Student: What is the target?

Tutor: It is NACHT, LRR and PYD domains-containing protein 1b allele 3-like, from the fish Myripristis murdjan, possibly just one domain of it.

Student: The target sequence is: MSGDRHFVDKYRDALIQKVSLVEPVMGELLNRFVIDQEGYNRVMAQRTNQEKMKELYAGPLNACGPDEKDTFYHILNQLEPYLILELKSTK

Our starting minibinder is: SNRRRLSEEEMIEEMRRRYRGHAELFPELVEEEGEEMADNILYGGKDYTFYRFMEEQGITDEEEQERLQREMFAVFEEIVREVLGR

Modelled complex:
Amino acid sequence: MSGDRHFVDKYRDALIQKVSLVEPVMGELLNRFVIDQEGYNRVMAQRTNQEKMKELYAGPLNACGPDEKDTFYHILNQLEPYLILELKSTK
Amino acid sequence: SNRRRLSEEEMIEEMRRRYRGHAELFPELVEEEGEEMADNILYGGKDYTFYRFMEEQGITDEEEQERLQREMFAVFEEIVREVLGR
């Protein structure tokens, strides 16, 4: 298997800390079938953005393959383009 | 010493480094998003990164922010001219 990590795995900690539009991200993940309703409900039951993002990674995303992670990246890039620019420019 | 807050000189140098990183990614942004969207991302990122940096440094005074903004945005324009030929 490839040793390269997907962008959303590489920047997991930063995304947990900095994504602010968590509810719109979760809505798009559900709408595009990256996660199911049970996963959505579990994540959205968490209280803070950080707790929601941690639950997203620990639960629904843990079972996702590269195609689902690509979709998550595109959702983040659409909703949080400046955050994504900042992360991509960090060396 | 106060290690939580950078000196003004250190802040300017840090923002120069961040803005250079953004400008260096611009050709990739154009390839992925097209030139119009890449411009929007570059210039929106200028504002976004500035205000995130003010938050990181704990700078909440509006007059201080406005003074730093003028200087840091001048650095941004210099870098965009240098790196992107604008």

Where do they meet?

Tutor: Two binder helices lie against a mostly helical site around target Lys18 and the stretch from Asn77 to Lys91. All structures and binding changes here come from prediction, not the lab. Each round modifies the incumbent, the best design so far. Mutated residues are the binder's, and the partners they touch are the target's.

Student: What happens with lysine in place of Glu33 and alanine in place of Arg52?

Tutor: Glu33 hydrogen-bonds to Asn77, and Arg52 rests against target Lys18 despite their like charges. Computed binding goes down sharply, with no reliable pose. Losing either contact could be responsible.

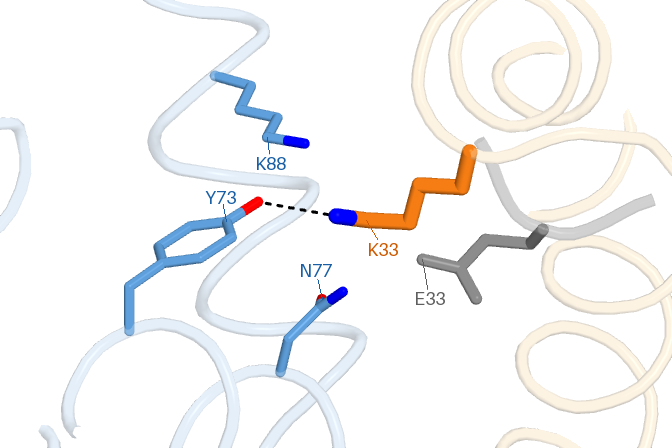
Lysine in place of Glu33 near target Asn77 and Lys88, with old side chains gray, new ones orange and target residues blue. Throughout, dashed lines are the polar contacts of just the one model drawn; the discussion ignores those that don't recur across predictions.

Student: And methionine in place of Glu32, arginine in place of Glu33 and glutamine in place of Arg52?

Tutor: Besides those same contacts, this involves Glu32's salt bridge with Lys88. The predicted effect is strongly negative, and placement is again uncertain. Trading two acids for a neutral and a positive residue probably suits Lys88 poorly.

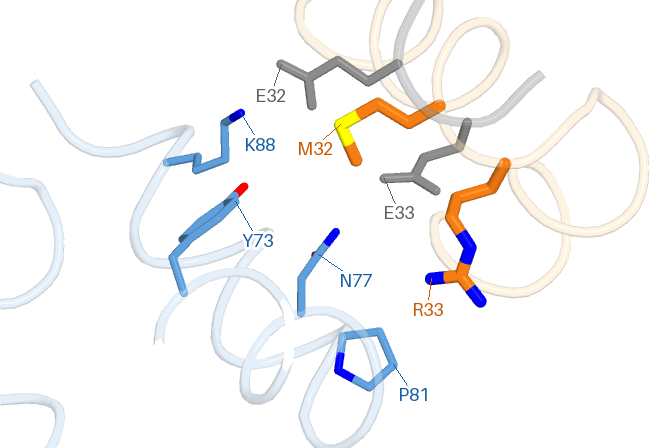
Methionine and arginine in place of Glu32 and Glu33, near target Asn77 and Lys88.

Student: What about tyrosine in place of Leu25, alanine in place of Gly45 and serine in place of Thr49?

Tutor: Leu25 lies against Leu85, Lys88 and Ser89, Gly45 grazes Tyr82 and Leu85, and Thr49 has no steady partner. This is a better predicted binder and becomes the incumbent. Tyr25 keeps leucine's partners, Ala45 sits against Tyr82, and Ser49 brushes Glu86. Binder Leu29 gains Leu85, while binder Glu28 loses its bridge to Lys88. Fuller packing may explain the gain, though no mutation is isolated.

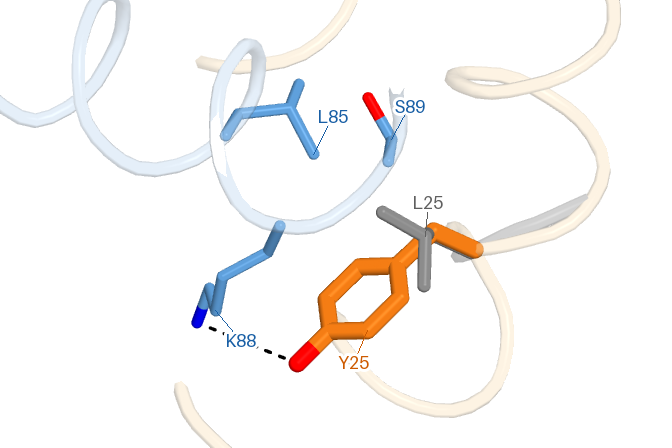
Tyrosine in place of Leu25, with target Leu85, Lys88 and Ser89.

Student: Valine in place of Ile41, with isoleucine in place of Ala45?

Tutor: Ile41 covers Pro81 and Leu85, and Ala45 meets Tyr82. The calculation disfavors the pair. Val41 trades Pro81 for Tyr82, while Ile45 extends to Leu85 and Glu86. Binder His22 leaves Leu85, so the added bulk may displace existing packing.

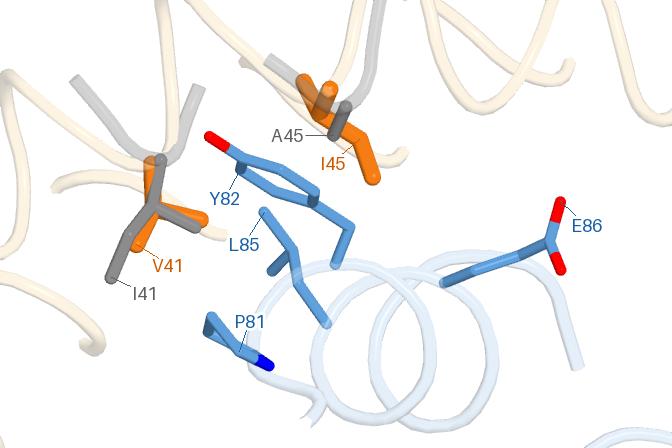
Valine and isoleucine in place of Ile41 and Ala45, near target Pro81, Tyr82 and Leu85.

Student: Serine in place of Ala45 and alanine in place of Tyr48?

Tutor: Both touch Tyr82, and Tyr48 also reaches Leu83. Computed binding is essentially unchanged, and the incumbent stays. Ser45 makes only glancing contact and Ala48 retains Tyr82 alone, suggesting the ring at 48 is dispensable here.

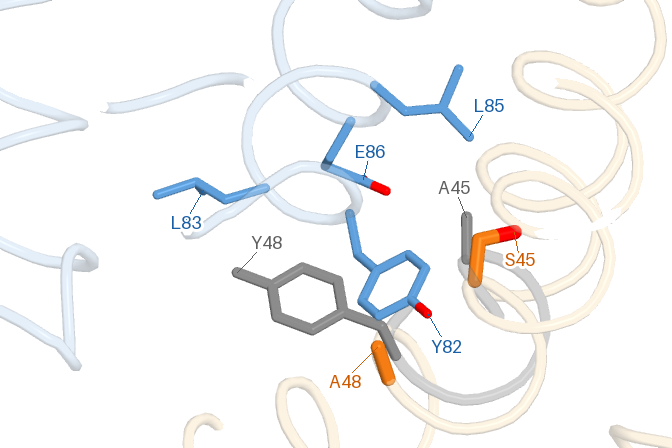
Serine and alanine in place of Ala45 and Tyr48, near target Tyr82 and Leu83.

Student: How about asparagine in place of both Ala45 and Ser49, and tyrosine in place of Glu56?

Tutor: Ala45 contacts Tyr82, Ser49 skims Glu86, and Glu56 has no regular partner. These mutations are predicted to impair binding greatly, leaving no trustworthy pose. Asn45 might crowd the interface, but that is conjecture.

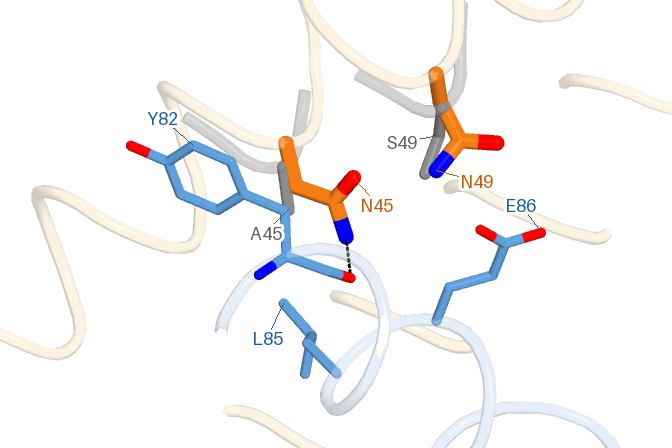
Asparagines in place of Ala45 and Ser49, near target Tyr82, Leu85 and Glu86.

Student: Aspartate in place of Tyr25, glutamate in place of Leu29 and valine in place of Asn40?

Tutor: Tyr25 and Leu29 both cover Leu85, while Asn40 hardly reaches Tyr82. The variant is a far poorer predicted binder and cannot be placed confidently. Burying two charges against a leucine would probably be costly.

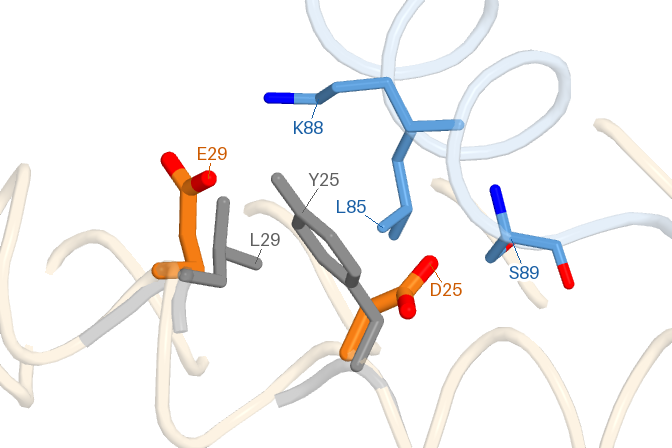
Aspartate and glutamate in place of Tyr25 and Leu29, overlaid on the incumbent's pose near target Leu85 and Lys88.

Student: Leucine in place of Glu33 and methionine in place of Ala45?

Tutor: Their current partners are Asn77 and Tyr82, respectively. Computed binding goes down. Leu33 cannot keep the hydrogen bond, and Met45 spreads onto Leu85 and Glu86 as binder His22 and Ile41 lose Leu85. Again, bulk at 45 seems to displace its neighbors.

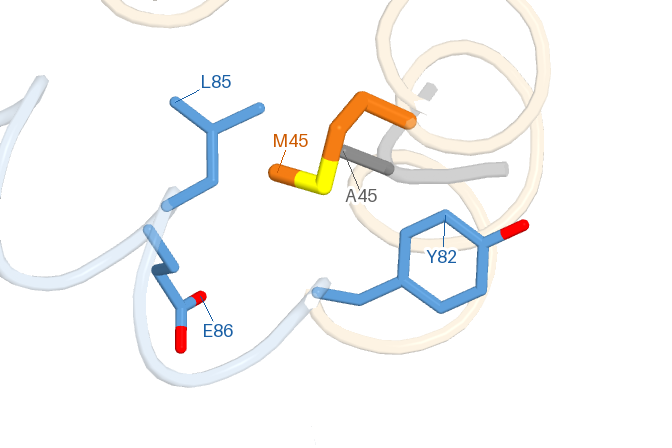
Methionine in place of Ala45, with target Tyr82, Leu85 and Glu86.

Student: What does methionine in place of His22 do?

Tutor: His22 rests on Leu85. The predicted effect is positive, and the mutation is carried forward. Met22 touches both Leu85 and Glu86, and binder Ser49 gains a hydrogen bond to Glu86. This lone change earns the credit, probably because a flexible nonpolar chain fits the leucine better than a polar ring.

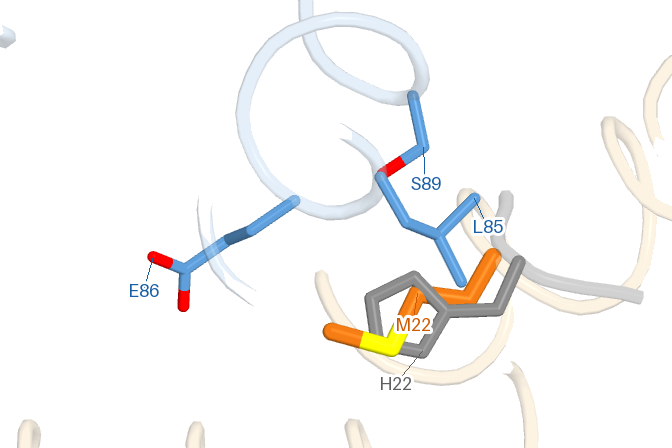
Methionine in place of His22, with target Leu85, Glu86 and Ser89.

Student: Isoleucine in place of Tyr25, lysine in place of Leu29 and valine in place of Ala45?

Tutor: The first two share Leu85, and Ala45 adjoins Tyr82. The result is a poorer predicted binder. Those contacts persist, Val45 adds Leu85, and Lys29 hydrogen-bonds to Asn77. However, binder Met22 loses Leu85, and Glu28 takes over Glu32's bridge to Lys88. The new contacts apparently fail to offset the disturbance.

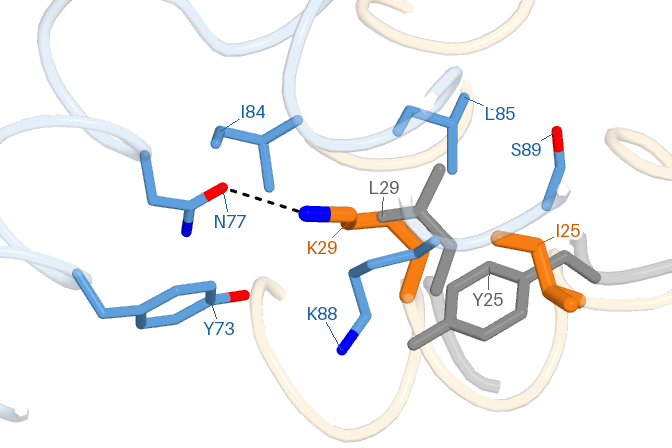
Isoleucine and lysine in place of Tyr25 and Leu29, near target Asn77, Leu85 and Lys88.

Student: Threonine in place of Gly21, methionine in place of Gly44 and tryptophan in place of Arg52?

Tutor: The glycines lightly touch Ser89 and Tyr82, respectively, and Arg52 hydrogen-bonds to target Lys18's backbone. The calculation strongly disfavors this set. All three newcomers pack against those partners, but the backbone bond disappears, as do Glu32's bridge and Glu33's hydrogen bond. Those polar losses may outweigh the packing.

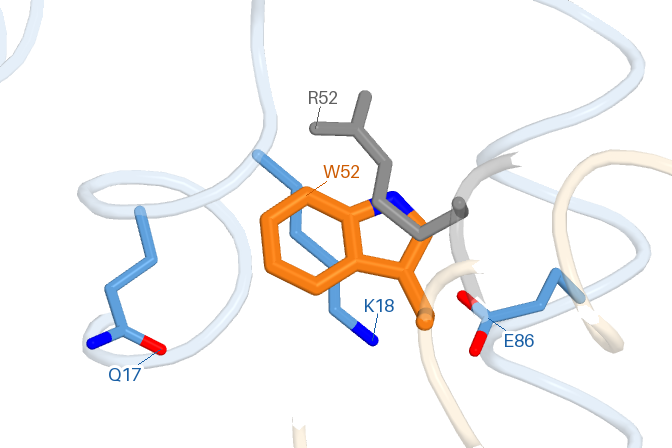
Tryptophan in place of Arg52, with target Gln17, Lys18 and Glu86.

Student: Isoleucine in place of Glu33 and arginine in place of Tyr48?

Tutor: Glu33 bonds to Asn77, and Tyr48 lies on Tyr82 and Leu83. Computed binding goes down steeply, and no dependable pose emerges. Isoleucine cannot make that bond, and a charge at 48 may be less tolerable than alanine is.

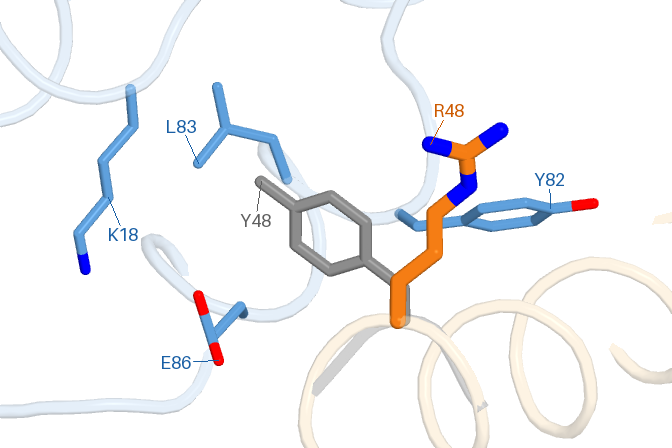
Arginine in place of Tyr48, overlaid on the incumbent's pose near target Tyr82 and Leu83.

Student: Alanine in place of Arg18 and lysine in place of Glu32?

Tutor: Arg18 just brushes Glu86, while Glu32 pairs with Lys88. The predicted effect is large and negative. Ala18 has no steady contact, and Lys32 puts positive charge beside Lys88. Repulsion is the likely cost, despite a new bridge from binder Arg52 to Glu86.

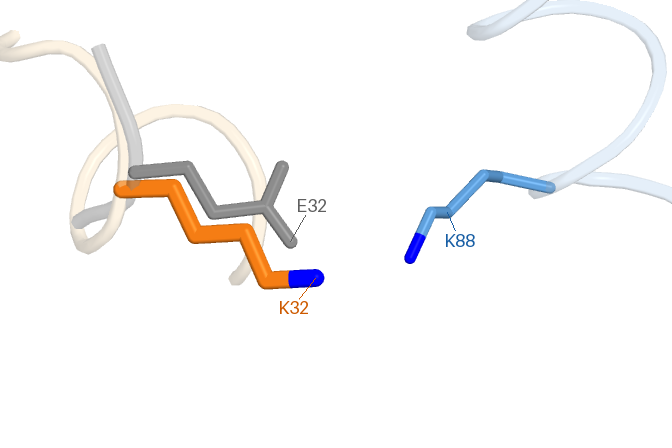
Lysine in place of Glu32, with target Lys88.

Student: Lysine in place of Arg18 and asparagine in place of Gly21?

Tutor: These only skim Glu86 and Ser89, respectively. The pair is predicted to improve binding and gives us a new incumbent. Binder Lys18 forms a salt bridge with Glu86, Asn21 nestles against Ser89 and Lys91, and binder Glu56 bridges to the target's Lys18. Charge pairing and packing may both contribute.

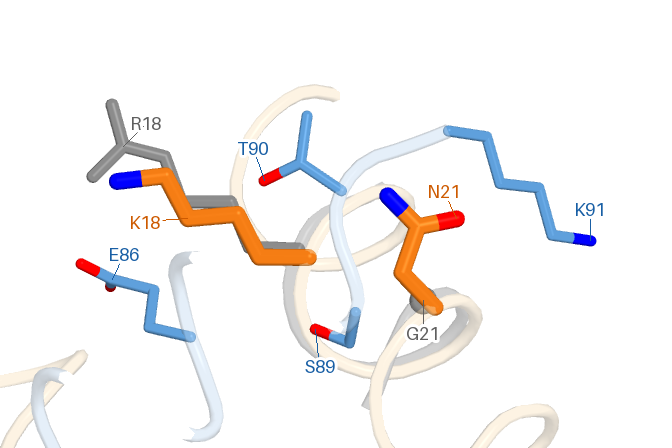
Lysine and asparagine in place of Arg18 and Gly21, near target Glu86, Ser89 and Lys91.

Student: Aspartate in place of Glu24?

Tutor: Glu24 lies against Lys91 and forms a salt bridge with it. The predicted effect is neutral, so the incumbent stands. Asp24 preserves both interactions, perhaps because the flexible lysine accommodates either length.

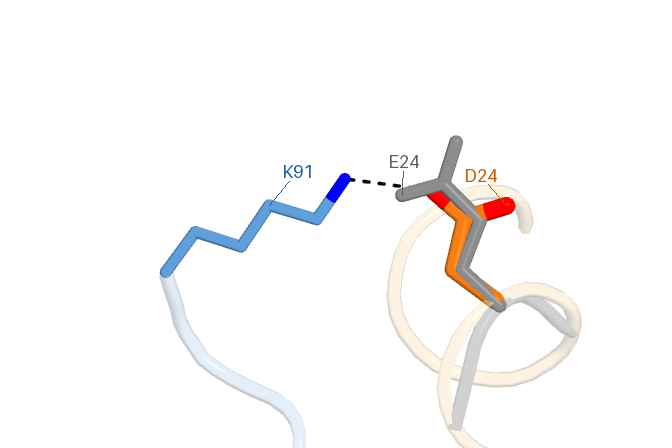
Aspartate in place of Glu24, with target Lys91.

Student: Glycine in place of Asn21, leucine in place of Ile41 and threonine in place of Ser49?

Tutor: Asn21 meets Ser89 and Lys91, Ile41 covers Pro81 and Leu85, and Ser49 bonds to Glu86. This is a much poorer predicted binder. Gly21 and Thr49 make only faint contact, and Leu41 swaps Leu85 for Tyr82. Binder Met22 and Glu24 also lose interactions, suggesting a widespread loosening.

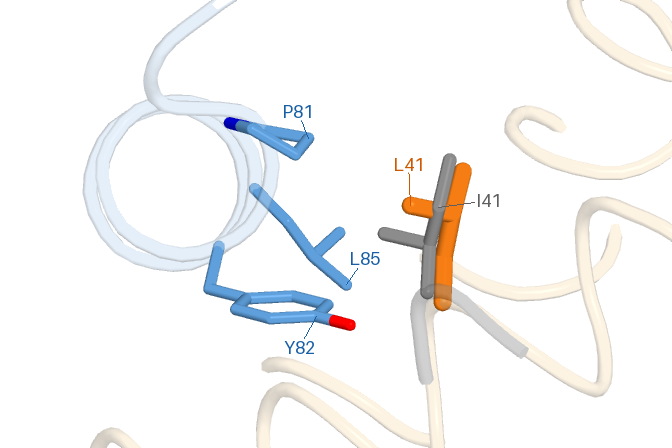
Leucine in place of Ile41, with target Pro81, Tyr82 and Leu85.

Student: Arginine in place of Asn40 and aspartate in place of Ser49?

Tutor: Asn40 grazes Tyr82, and Ser49 hydrogen-bonds to Glu86. These are predicted to impair binding. Arg40 remains peripheral, but Asp49 presses one acid against another, the likelier cause. Binder Glu56 also loses its bridge.

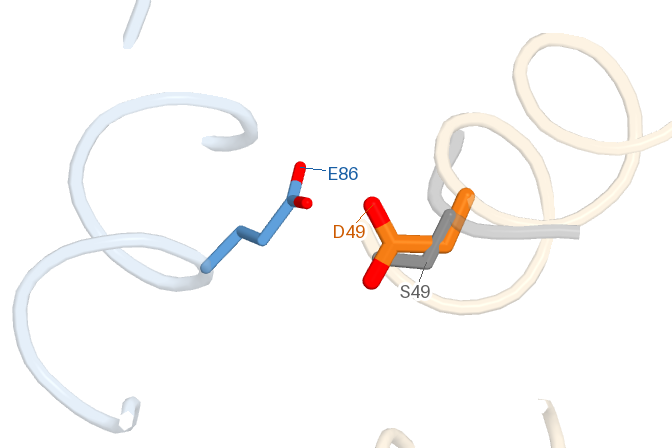
Aspartate in place of Ser49, with target Glu86.

Student: Tyrosine in place of Ala45 and phenylalanine in place of Tyr48?

Tutor: Both contact Tyr82, with Tyr48 also on Leu83. The calculation heavily disfavors them. Phe48 keeps its partners, and Tyr45 adds Leu85 and a hydrogen bond to Glu86. Yet binder Glu33 loses Asn77 and Ile41 loses Pro81, so the ring at 45 probably shifts the helices.

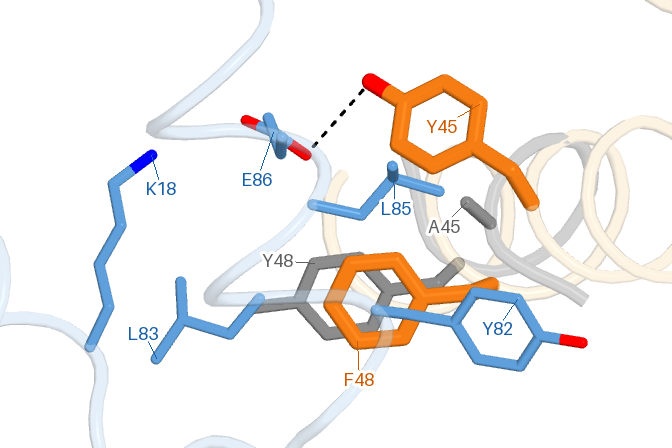
Tyrosine and phenylalanine in place of Ala45 and Tyr48, near target Tyr82, Leu83 and Glu86.

Student: Glycine in place of Asn21, histidine in place of Met22 and glycine in place of Ala45?

Tutor: Together these cover Tyr82, Leu85, Glu86, Ser89 and Lys91. Computed binding goes down a long way. His22 holds only Leu85, and the glycines scarcely touch anything. Binder Tyr25 and Leu29 lose Leu85 and Glu24 loses its bridge, suggesting these contacts support one another.

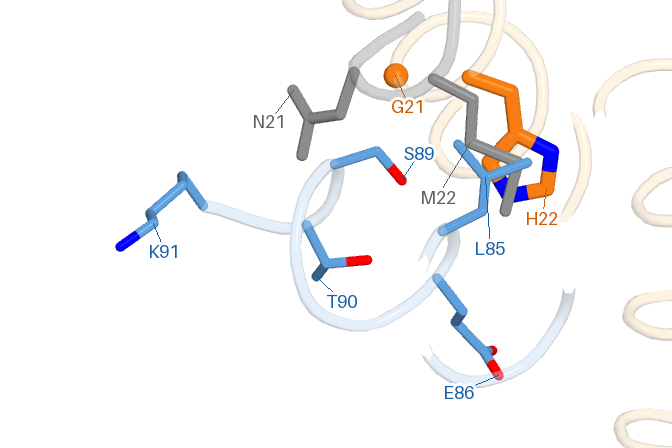
Glycine and histidine in place of Asn21 and Met22, near target Leu85, Ser89 and Lys91.

Student: Which design comes out best overall?

Tutor: The incumbent, a far better predicted binder than the start, with a confidently modelled interface. It carries Lys18, Asn21, Met22, Tyr25, Ala45 and Ser49, and reads: SNRRRLSEEEMIEEMRRKYRNMAEYFPELVEEEGEEMADNILYGAKDYSFYRFMEEQGITDEEEQERLQREMFAVFEEIVREVLGR

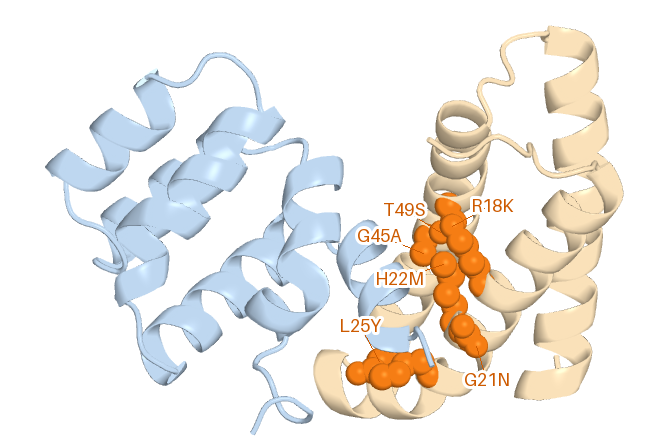
The final complex, with the target pale blue, the binder pale orange and side chains that differ from the start as orange spheres.

Student: So what does this target want?

Tutor: The predictions favor nonpolar packing around target Leu85 from binder Met22, Tyr25, Leu29 and Ile41, with a small residue at 45 against Tyr82. Around that core, they favor binder Lys18 and Ser49 facing Glu86, Asn21 against Ser89, and Arg52 by target Lys18. Acids at binder positions 24, 32 and 56 pair with target Lys91, Lys88 and Lys18, and Glu33 bonds to Asn77. Position 48 appears to tolerate alanine.

Although mostly from combined mutations, the predictions argue against bulk at 45, charges at 25 and 29, a positive residue at 32, an acid at 49, and replacing Glu33.